Student: An aspartate, set in a loop just beyond a histidine and an alanine, marks this site on a blue (type 1) copper domain-containing protein.

The target is: MKKIILLTVLLFLSCSSDSSDDGYGQYDNGDSYNNSSDSGYPVSVSPNGMSDYMLSGKDRNGNISGNDPQIEFKVGDKISFTVSSSGHPFYLKTKASVGTADIIMGISNNGTSSGKISWTPTQAGTFYYQCSLHADMSGMIVITD

The starting antibody Fv is: VH: QVQLVQSGAEVKKPGSSVKVSCKASGGFFFTSAISWVRQAPGQGLEWMGWIRPTHGKTNYAQKFQGRVIITADESSNTAYMELNSLKSEDTAVYYCAKKKKGQSPDPNAPSSGGLDIWGQGTMVTVSS VL: DIVLTQTPLSLPVSLGDQASISCRSSQSLLDSEGITYLHWYLQKPGQSPKLLIYKVSNRASGVPDRFSGSGSGTDFTLKISRVEAEDLGVYFCSQGNVETPWTFGAGTKLELK

Here is the predicted structure of the unmutated complex.
Amino acid sequence: MKKIILLTVLLFLSCSSDSSDDGYGQYDNGDSYNNSSDSGYPVSVSPNGMSDYMLSGKDRNGNISGNDPQIEFKVGDKISFTVSSSGHPFYLKTKASVGTADIIMGISNNGTSSGKISWTPTQAGTFYYQCSLHADMSGMIVITD
Amino acid sequence: QVQLVQSGAEVKKPGSSVKVSCKASGGFFFTSAISWVRQAPGQGLEWMGWIRPTHGKTNYAQKFQGRVIITADESSNTAYMELNSLKSEDTAVYYCAKKKKGQSPDPNAPSSGGLDIWGQGTMVTVSS
Amino acid sequence: DIVLTQTPLSLPVSLGDQASISCRSSQSLLDSEGITYLHWYLQKPGQSPKLLIYKVSNRASGVPDRFSGSGSGTDFTLKISRVEAEDLGVYFCSQGNVETPWTFGAGTKLELK
């Protein structure tokens, strides 16, 4: 076993404790994103073998964590995926199937295995994150109006 | 929490077909494979095949290739297993099973990779 | 298909005994990412199988620490350090991931002497 990516992702969560101002990407469930610049929804992505993506971060229902969780946002939400999943290209897609068909268009770095994907959905619907190589590495993204 | 609820017991004649249903309750969508496993009376577990419901891909055990059809209906959260040309040796309890997905209370605990969730089983009796 | 051979097929015990069940695979179960998808299930009478041990040595949620799994390659073992009445039933090893066909061992019945 040579992939111990999970521990690295967890270290970055502790660095976001700044409470002062919009200069930092503060992630908060309170008044700060009603009154100040919205820092968005950070989501960390790592692999669990060929079985799952492990996600952590925040969506409209609160904290997310675990294997291939369903994640939920609204049209206009700014979502940032930080992907550390070498060997497992992470695609945002309209269908949960392997390969590179049905990708959501207009998203830079869509399909990266290492790096950041930024997405601001423009349509409500059901979408998916999906590895292009491993069918079971997939989960639902629900976008509401 | 997710449960798999299967259709009721069936008695069939040799040469006929059976179709067993497996419904997921709790609002969970099928982004992982649904497996079918059977167990003849007093015997072990025998994997029959799986389906990935979101794109309909199937994989069948060689023994059942040509006799089994596994399907899924995402709108009803239901998978189906149809076994054709029934013989007396097909008398068994038929299970659906899947791996668990979703929130983990321990973010460092990996997915099992195994069949975490099992239906209650459906007895199919093939007799003349 | 990968064949899993369990021994013994029947294991009579007294409560409090140690128990050991073997599962041998016809080929190595180590995958290209260094993961071994060898699992153990317990089926109690009249019940569906329940996942007990996954990926060789990891206990599923709620499984007591008297259960342990070990092995590599083609040879795997399930051990129960002190058998309790709730442990009686049939134990199955299995192999499979989402990319390959699944197979099960024939089962080992753990029963009272």
């Amino acid at each position: 076993m040579k992939k111990i990516i999970l521990l690295t992702v967890l270290l970055f969560l502790s660095c976001s404790s700044d409470s002062s101002d919009d200069g930092y990407g503060q992630y908060d469930n309170g008044d700060s994103y009603n009154n100040s610049s919205d820092s968005g929804y950070p989501v960390s992505v790592s692999p669990n073998g060929m079985s799952d993506y492990m996600l952590s971060g925040k969506d409209r229902n609160g904290n997310i964590s675990g294997n291939d969780p369903q994640i939920e946002f609204k049209v206009g939400d700014k979502i940032s995926f930080t992907v550390s999943s070498s060997g497992h290209p992470f695609y945002l897609k309209t269908k949960a199937s392997v390969g590179t068909a049905d990708i959501i268009m207009g998203i830079s770095n869509n399909g990266t295995s290492s790096g950041k994907i930024s997405w601001t959905p423009t349509q409500a619907g059901t979408f998916y994150y999906q590895c292009s190589l491993h069918a079971d590495m997939s989960g639902m993204i629900v976008i509401t109006d | 929490q997710v449960q798999l609820v299967q259709s009721g017991a069936e008695v069939k004649k040799p040469g006929s077909s059976v179709k067993v249903s497996c419904k997921a309750s709790g609002g969970f969508f099928f982004t992982s494979a649904i497996s079918w496993v059977r167990q003849a009376p007093g015997q072990g577990l025998e994997w029959m095949g799986w389906i990935r419901p979101t794109h309909g891909k199937t994989n069948y055990a060689q023994k059942f290739q040509g006799r089994v059809i596994i399907t899924a209906d995402e709108s009803s959260n239901t998978a189906y297993m149809e076994l054709n040309s029934l013989k007396s040796e097909d008398t068994a309890v038929y299970y659906c099973a899947k791996k668990k997905k979703g929130q983990s209370p321990d973010p460092n605990a990996p997915s099992s990779g195994g069949l975490d969730i099992w239906g209650q089983g459906t007895m199919v009796t093939v007799s003349s | 298909d990968i064949v899993l051979t369990q021994t013994p097929l029947s294991l009579p015990v007294s409560l409090g005994d140690q128990a050991s069940i073997s599962c041998r695979s016809s080929q190595s179960l180590l995958d290209s990412e260094g993961i071994t998808y060898l699992h153990w299930y317990l089926q109690k009478p009249g019940q569906s199988p329940k996942l007990l041990i996954y990926k060789v040595s990891n206990r599923a949620s709620g499984v007591p620490d008297r259960f342990s799994g070990s092995g590599s390659g083609t040879d795997f073992t399930l051990k129960i350090s002190r058998v309790e009445a709730e442990d009686l039933g049939v134990y199955f090893c299995s192999q499979g991931n989402v990319e390959t066909p699944w197979t099960f061992g024939a089962g080992t019945k753990l029963e009272l002497k």

How do they meet?

Tutor: Every structure and binding outcome here is computed, not measured. HC and LC mark the antibody's heavy and light chains, each numbered sequentially; unmarked residues are the target's. That aspartate, Asp136, forms a salt bridge with HC Lys99, as does Asp52. HC Lys101 pairs with Asp68, and CDR-H3 continues alongside Asn63 to Asn67.

Student: What does HC Arg52Tyr/LC Val98Arg do?

Tutor: Predicted binding is about the same, so the start remains the current lead. HC Tyr52 stays against Ala135 and hydrogen-bonds to Asp136, while LC residue 98 leaves Asp136 for Met50 and His134. HC Ser104 loses its bond to Ser65, so gains and losses may cancel.

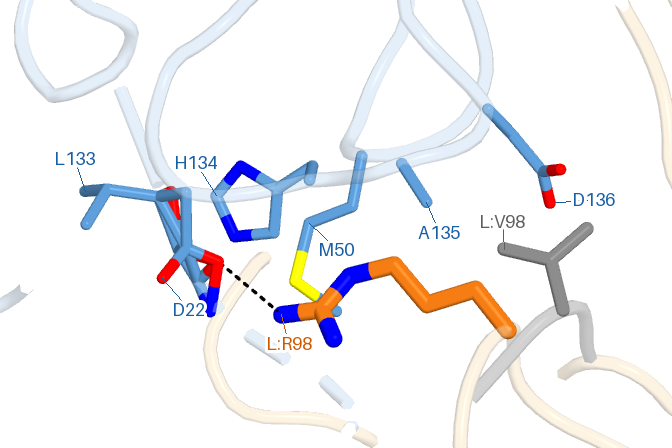
LC Val98Arg, old side chain gray and new orange, with target residues including Met50, His134 and Asp136 in blue. The close-ups each come from a single predicted structure, whose polar contacts are dashed; a bond that most other predictions lack is treated as absent in the text.

Student: And HC Thr54Val?

Tutor: It leaves predicted binding essentially unchanged and is not kept. Valine still rests against Ala96 but lacks the hydroxyl that bonded to its backbone, suggesting that bond is dispensable.

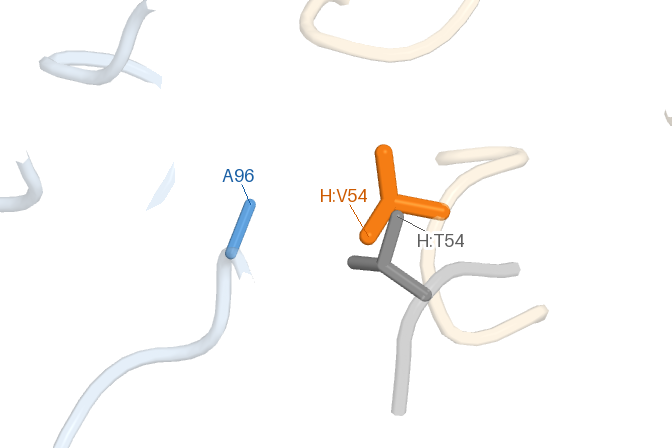
HC Thr54Val beside Ala96.

Student: What about HC Phe29Leu/HC Gln103Ser?

Tutor: This variant is expected to bind similarly, and the current lead stays. HC residue 29 makes no lasting contact either way. The shorter HC Ser103 still bonds to the Ser65 backbone but gives up Asn63 and Ile64, and HC Ser104 loses its Ser65 bond.

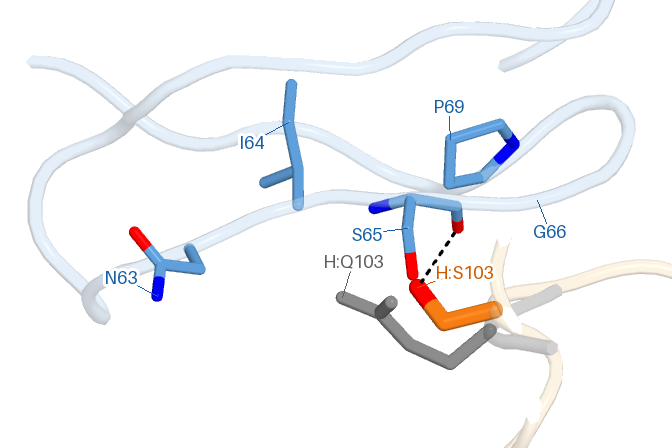
HC Gln103Ser with Asn63, Ile64 and Ser65.

Student: How does HC Phe30Gln fare?

Tutor: Predicted binding is stronger, and it becomes the current lead. In CDR-H1, phenylalanine has no consistent partner, whereas the flexible glutamine lies against Met140. HC Lys101 also gains a salt bridge to Asp136, and HC Ser104 pairs backbones with Ser65, so some benefit may be indirect.

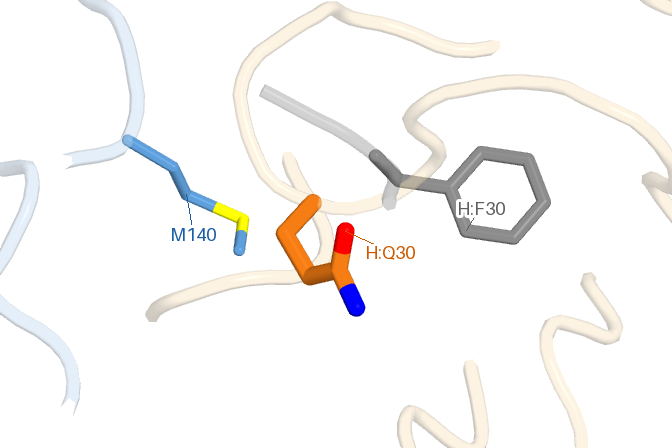
HC Phe30Gln beside Met140.

Student: And HC Thr54Asn/HC Pro110Thr?

Tutor: Predicted binding holds level, so neither is kept. HC Asn54 touches Ala96 without threonine's hydrogen bond. HC Pro110 only grazes Asn67, and threonine there merely brushes Asn48 and Asn67.

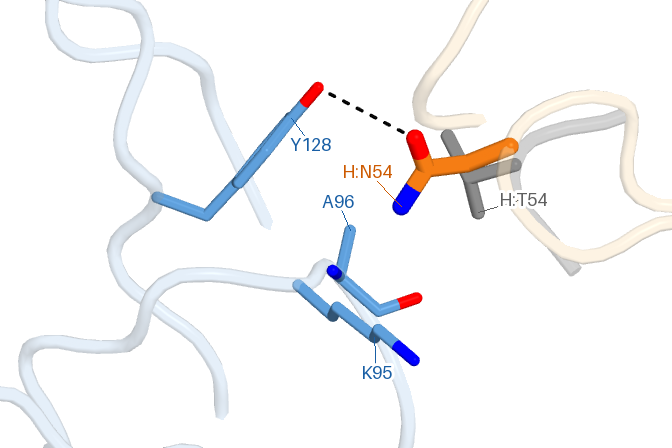
HC Thr54Asn with Lys95, Ala96 and Tyr128.

Student: What of HC Pro110Arg/LC Asp31Tyr/LC Ile35Val?

Tutor: It is predicted to weaken binding and is dropped. HC Arg110 hardly reaches Asn48 and Asn67, while the CDR-L1 substitutions give up contact with Met50 and a faint touch on Gly49. The bridge from HC Lys101 to Asp136 also goes. No single substitution can be blamed.

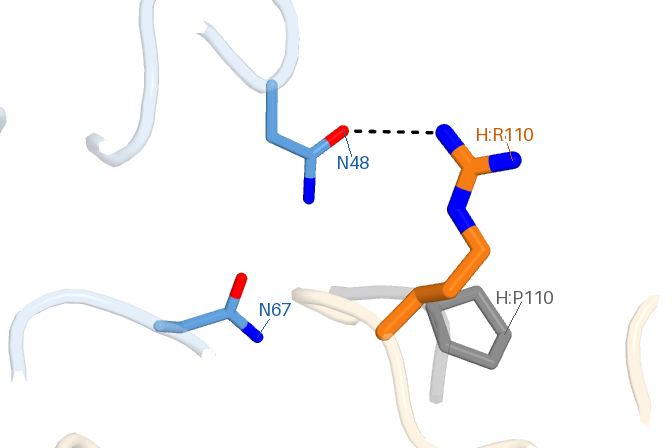
HC Pro110Arg with Asn48 and Asn67.

Student: And HC Gln30Phe/HC Thr54Val/LC Asn97Ser?

Tutor: This is expected to be a weaker binder, so the current lead stands. The antibody shifts, losing the Met140 contact, the Ala96 hydrogen bond, a light touch on Met50 and the bridge from HC Lys101 to Asp136. Undoing HC Gln30 is a plausible cause, given its earlier effect alone.

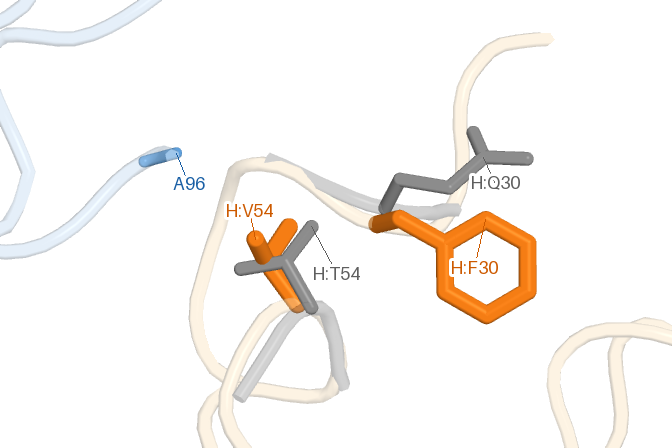
HC Gln30Phe/HC Thr54Val with Ala96, the old binder overlaid on the new pose.

Student: What happens with HC Gly102Asn/LC Asp31Asn/LC Lys55Ser?

Tutor: Predicted binding is weaker, and the variant is set aside. HC Asn102 keeps the backbone bond to Asn67, but the pose moves and its neighbours lose bonds to Ser65. LC residue 31 loosens from Met50, and LC Ser55 lacks lysine's bond to Asn48. Either chain could be responsible.

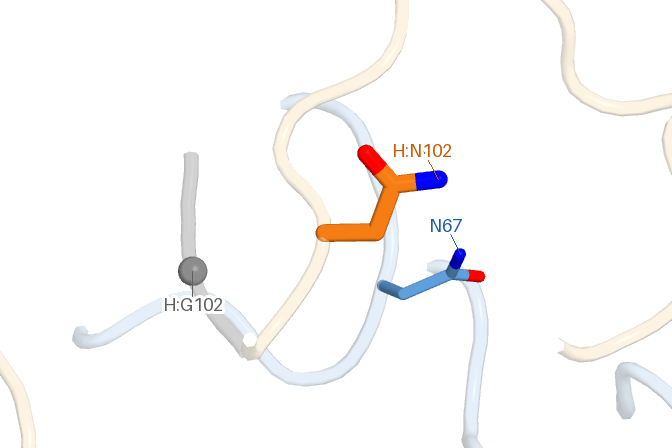
HC Gly102Asn with Asn67, the old binder overlaid on the new pose.

Student: And HC Gly102Pro/HC Ser104Arg/LC Tyr37Phe?

Tutor: Predicted binding is far weaker, with no reliable placement of the antibody, so nothing carries forward. Proline constrains the backbone where glycine paired with Asn67, and arginine replaces the serine bonded to Ser65. Phenylalanine lacks tyrosine's hydroxyl for bonding to Met50 and Ser51. Any of these might contribute.

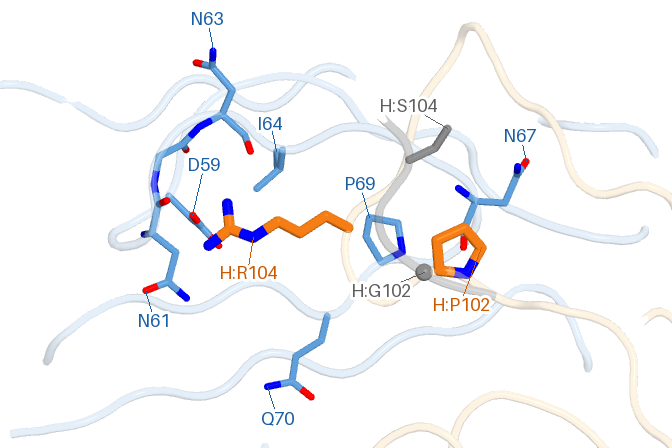
HC Gly102Pro/HC Ser104Arg overlaid on the earlier pose, with Asn63, Ile64, Asn67 and Pro69.

Student: What does HC Ser104Lys do alone?

Tutor: It is predicted to weaken binding and is not kept. Serine's backbone bonds to Ser65 give way to glancing contact, and HC Gln103 loses Ile64 and its Ser65 bond. HC Pro105 settles against Ser65 and Gly66, apparently a poor replacement for that pairing.

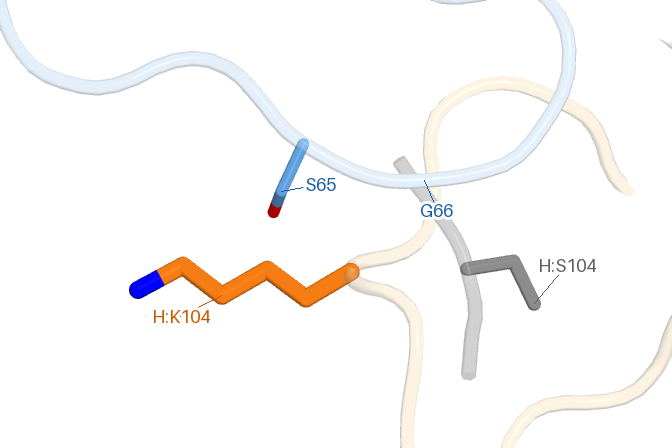
HC Ser104Lys with Ser65 and Gly66.

Student: How about HC Arg52Tyr/HC Ser111Gly?

Tutor: The pair is predicted to strengthen binding and becomes the current lead. HC Tyr52 stays against Ala135 and Asp136, trading arginine's salt bridge for a hydrogen bond. HC Gly111 surrenders serine's bonds to Asn48 and Asp52, while HC Ala109 meets Asn67 and HC Thr54 meets Tyr128. Glycine may let the loop settle differently, but neither substitution is isolated.

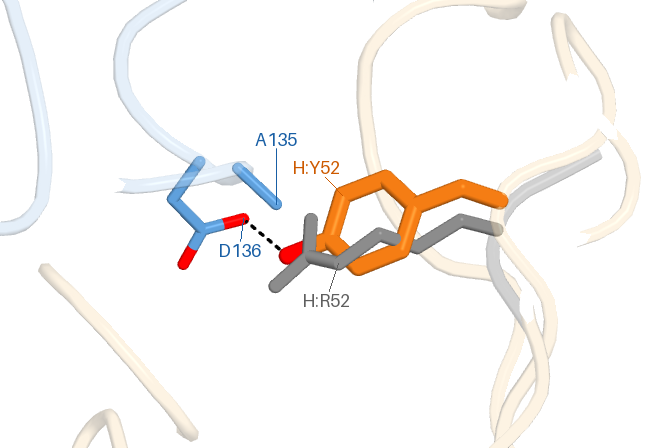
HC Arg52Tyr with Ala135 and Asp136.

Student: And HC Thr54Val/HC Lys100Tyr/HC Pro110Met?

Tutor: This is expected to be a stronger binder, and it takes over as the current lead. HC Met110 lies against Asn48 and Met54, where proline had no stable contact. The pose shifts, and the HC Gly111 backbone bonds to Asn48 and Asn67. HC Val54 keeps touching Ala96 and Tyr128, minus the hydrogen bond, and HC residue 100 stays unengaged. Methionine's long, nonpolar side chain may explain the gain, though all three changed together.

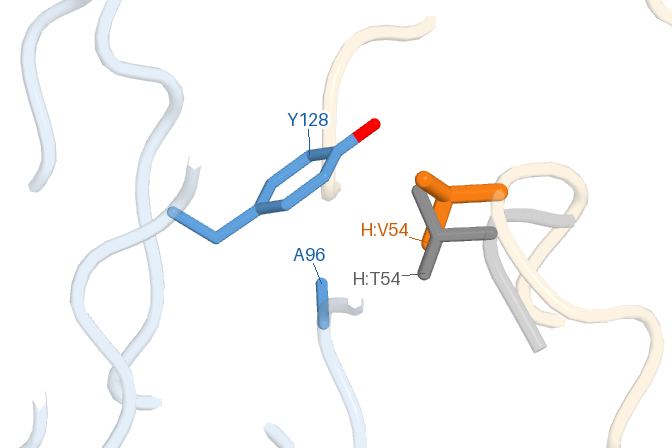
HC Thr54Val with Ala96 and Tyr128.

Student: What about HC Gly102Asp/HC Met110His/LC Asp31Tyr?

Tutor: Predicted binding is much weaker, and the current lead stays. No dependable pose emerges to explain why. The replaced residues engaged Asn67, Asn48, Met54 and Met50, and an added carboxylate may suit this acidic site poorly.

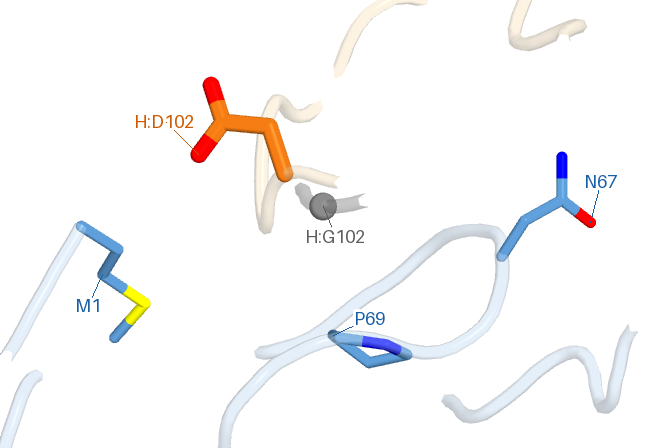
HC Gly102Asp with Met1, Asn67 and Pro69.

Student: And HC Gly102Leu alone?

Tutor: It is predicted to weaken binding greatly and is dropped. Glycine paired backbones with Asn67, whereas leucine leaves no trustworthy pose. Space or backbone geometry is probably restrictive here: asparagine preserved that bond earlier, but in a shifted complex.

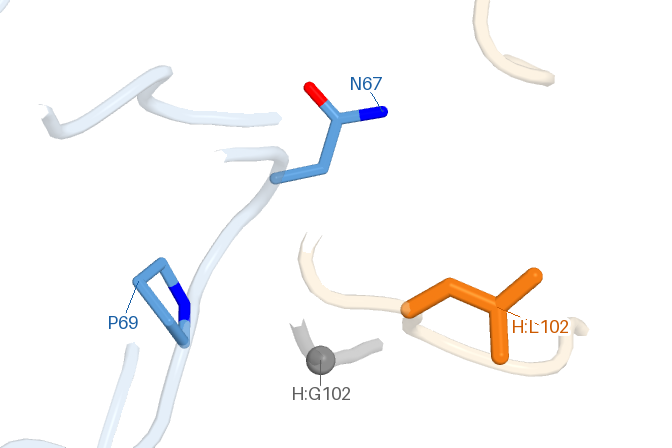
HC Gly102Leu with Asn67 and Pro69.

Student: What does HC Gly111Ala do?

Tutor: It is expected to be a far weaker binder and is not kept. Alanine touches Asn48, Asp52 and Asn67, but glycine's backbone bonds disappear. The antibody shifts, HC Lys99 loses a bond to Ser51, and LC Glu99 leaves His134. A methyl seems enough to disturb this arrangement, although serine fitted the earlier one.

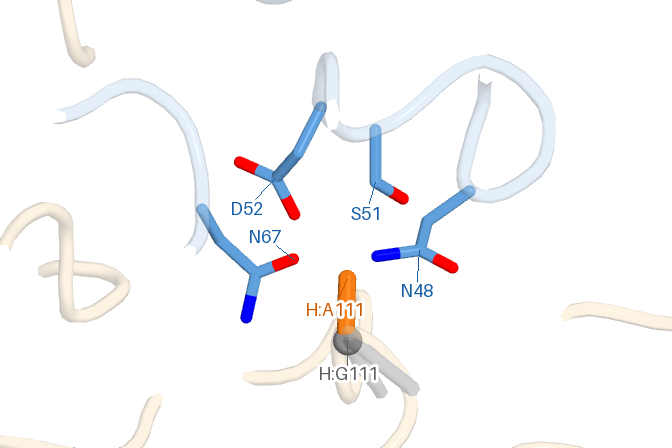
HC Gly111Ala with Asn48, Ser51, Asp52 and Asn67.

Student: Which design is best overall?

Tutor: The one carrying HC Phe30Gln/Arg52Tyr/Thr54Val/Lys100Tyr/Pro110Met/Ser111Gly, with LC unchanged. Its predicted binding is far stronger than the start's, and its interface is confidently modelled.

Its sequence is: VH: QVQLVQSGAEVKKPGSSVKVSCKASGGFFQTSAISWVRQAPGQGLEWMGWIYPVHGKTNYAQKFQGRVIITADESSNTAYMELNSLKSEDTAVYYCAKKYKGQSPDPNAMGSGGLDIWGQGTMVTVSS VL: DIVLTQTPLSLPVSLGDQASISCRSSQSLLDSEGITYLHWYLQKPGQSPKLLIYKVSNRASGVPDRFSGSGSGTDFTLKISRVEAEDLGVYFCSQGNVETPWTFGAGTKLELK

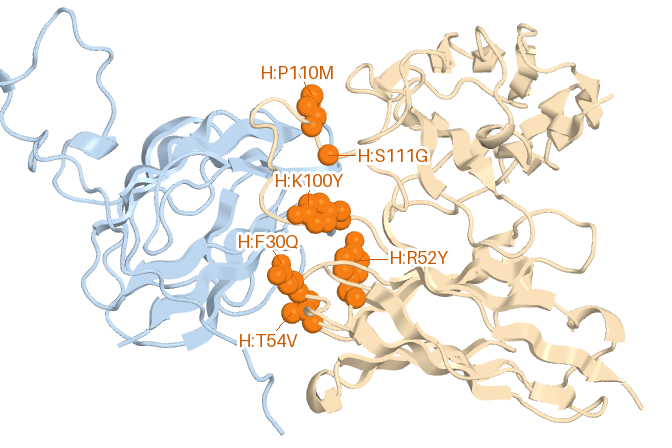
The final complex, target pale blue and binder pale orange, with side chains that differ from the start as orange spheres.

Student: So what does this target want from a binder?

Tutor: The predictions favor positive side chains at HC 99 and 101, facing Asp52, Asp68 and Asp136, though that rests on contacts alone. They favor small residues where the CDR-H3 backbone bonds to Ser65, Asn67 and Asn48: HC Gly102, HC Ser104 and HC Gly111.

Around that core, they favor HC Gln30 against Met140 and, with less separable evidence, HC Tyr52 at Asp136 and HC Met110 against Met54. HC 54 accepts threonine, valine or asparagine. LC Asp31, LC Tyr37 and LC Lys55 appear worth keeping around Met50 and Asn48, although each changed only alongside other substitutions.

The predictions argue most clearly against enlarging HC 102, 104 or 111, where extra bulk seems to cost the close backbone fit.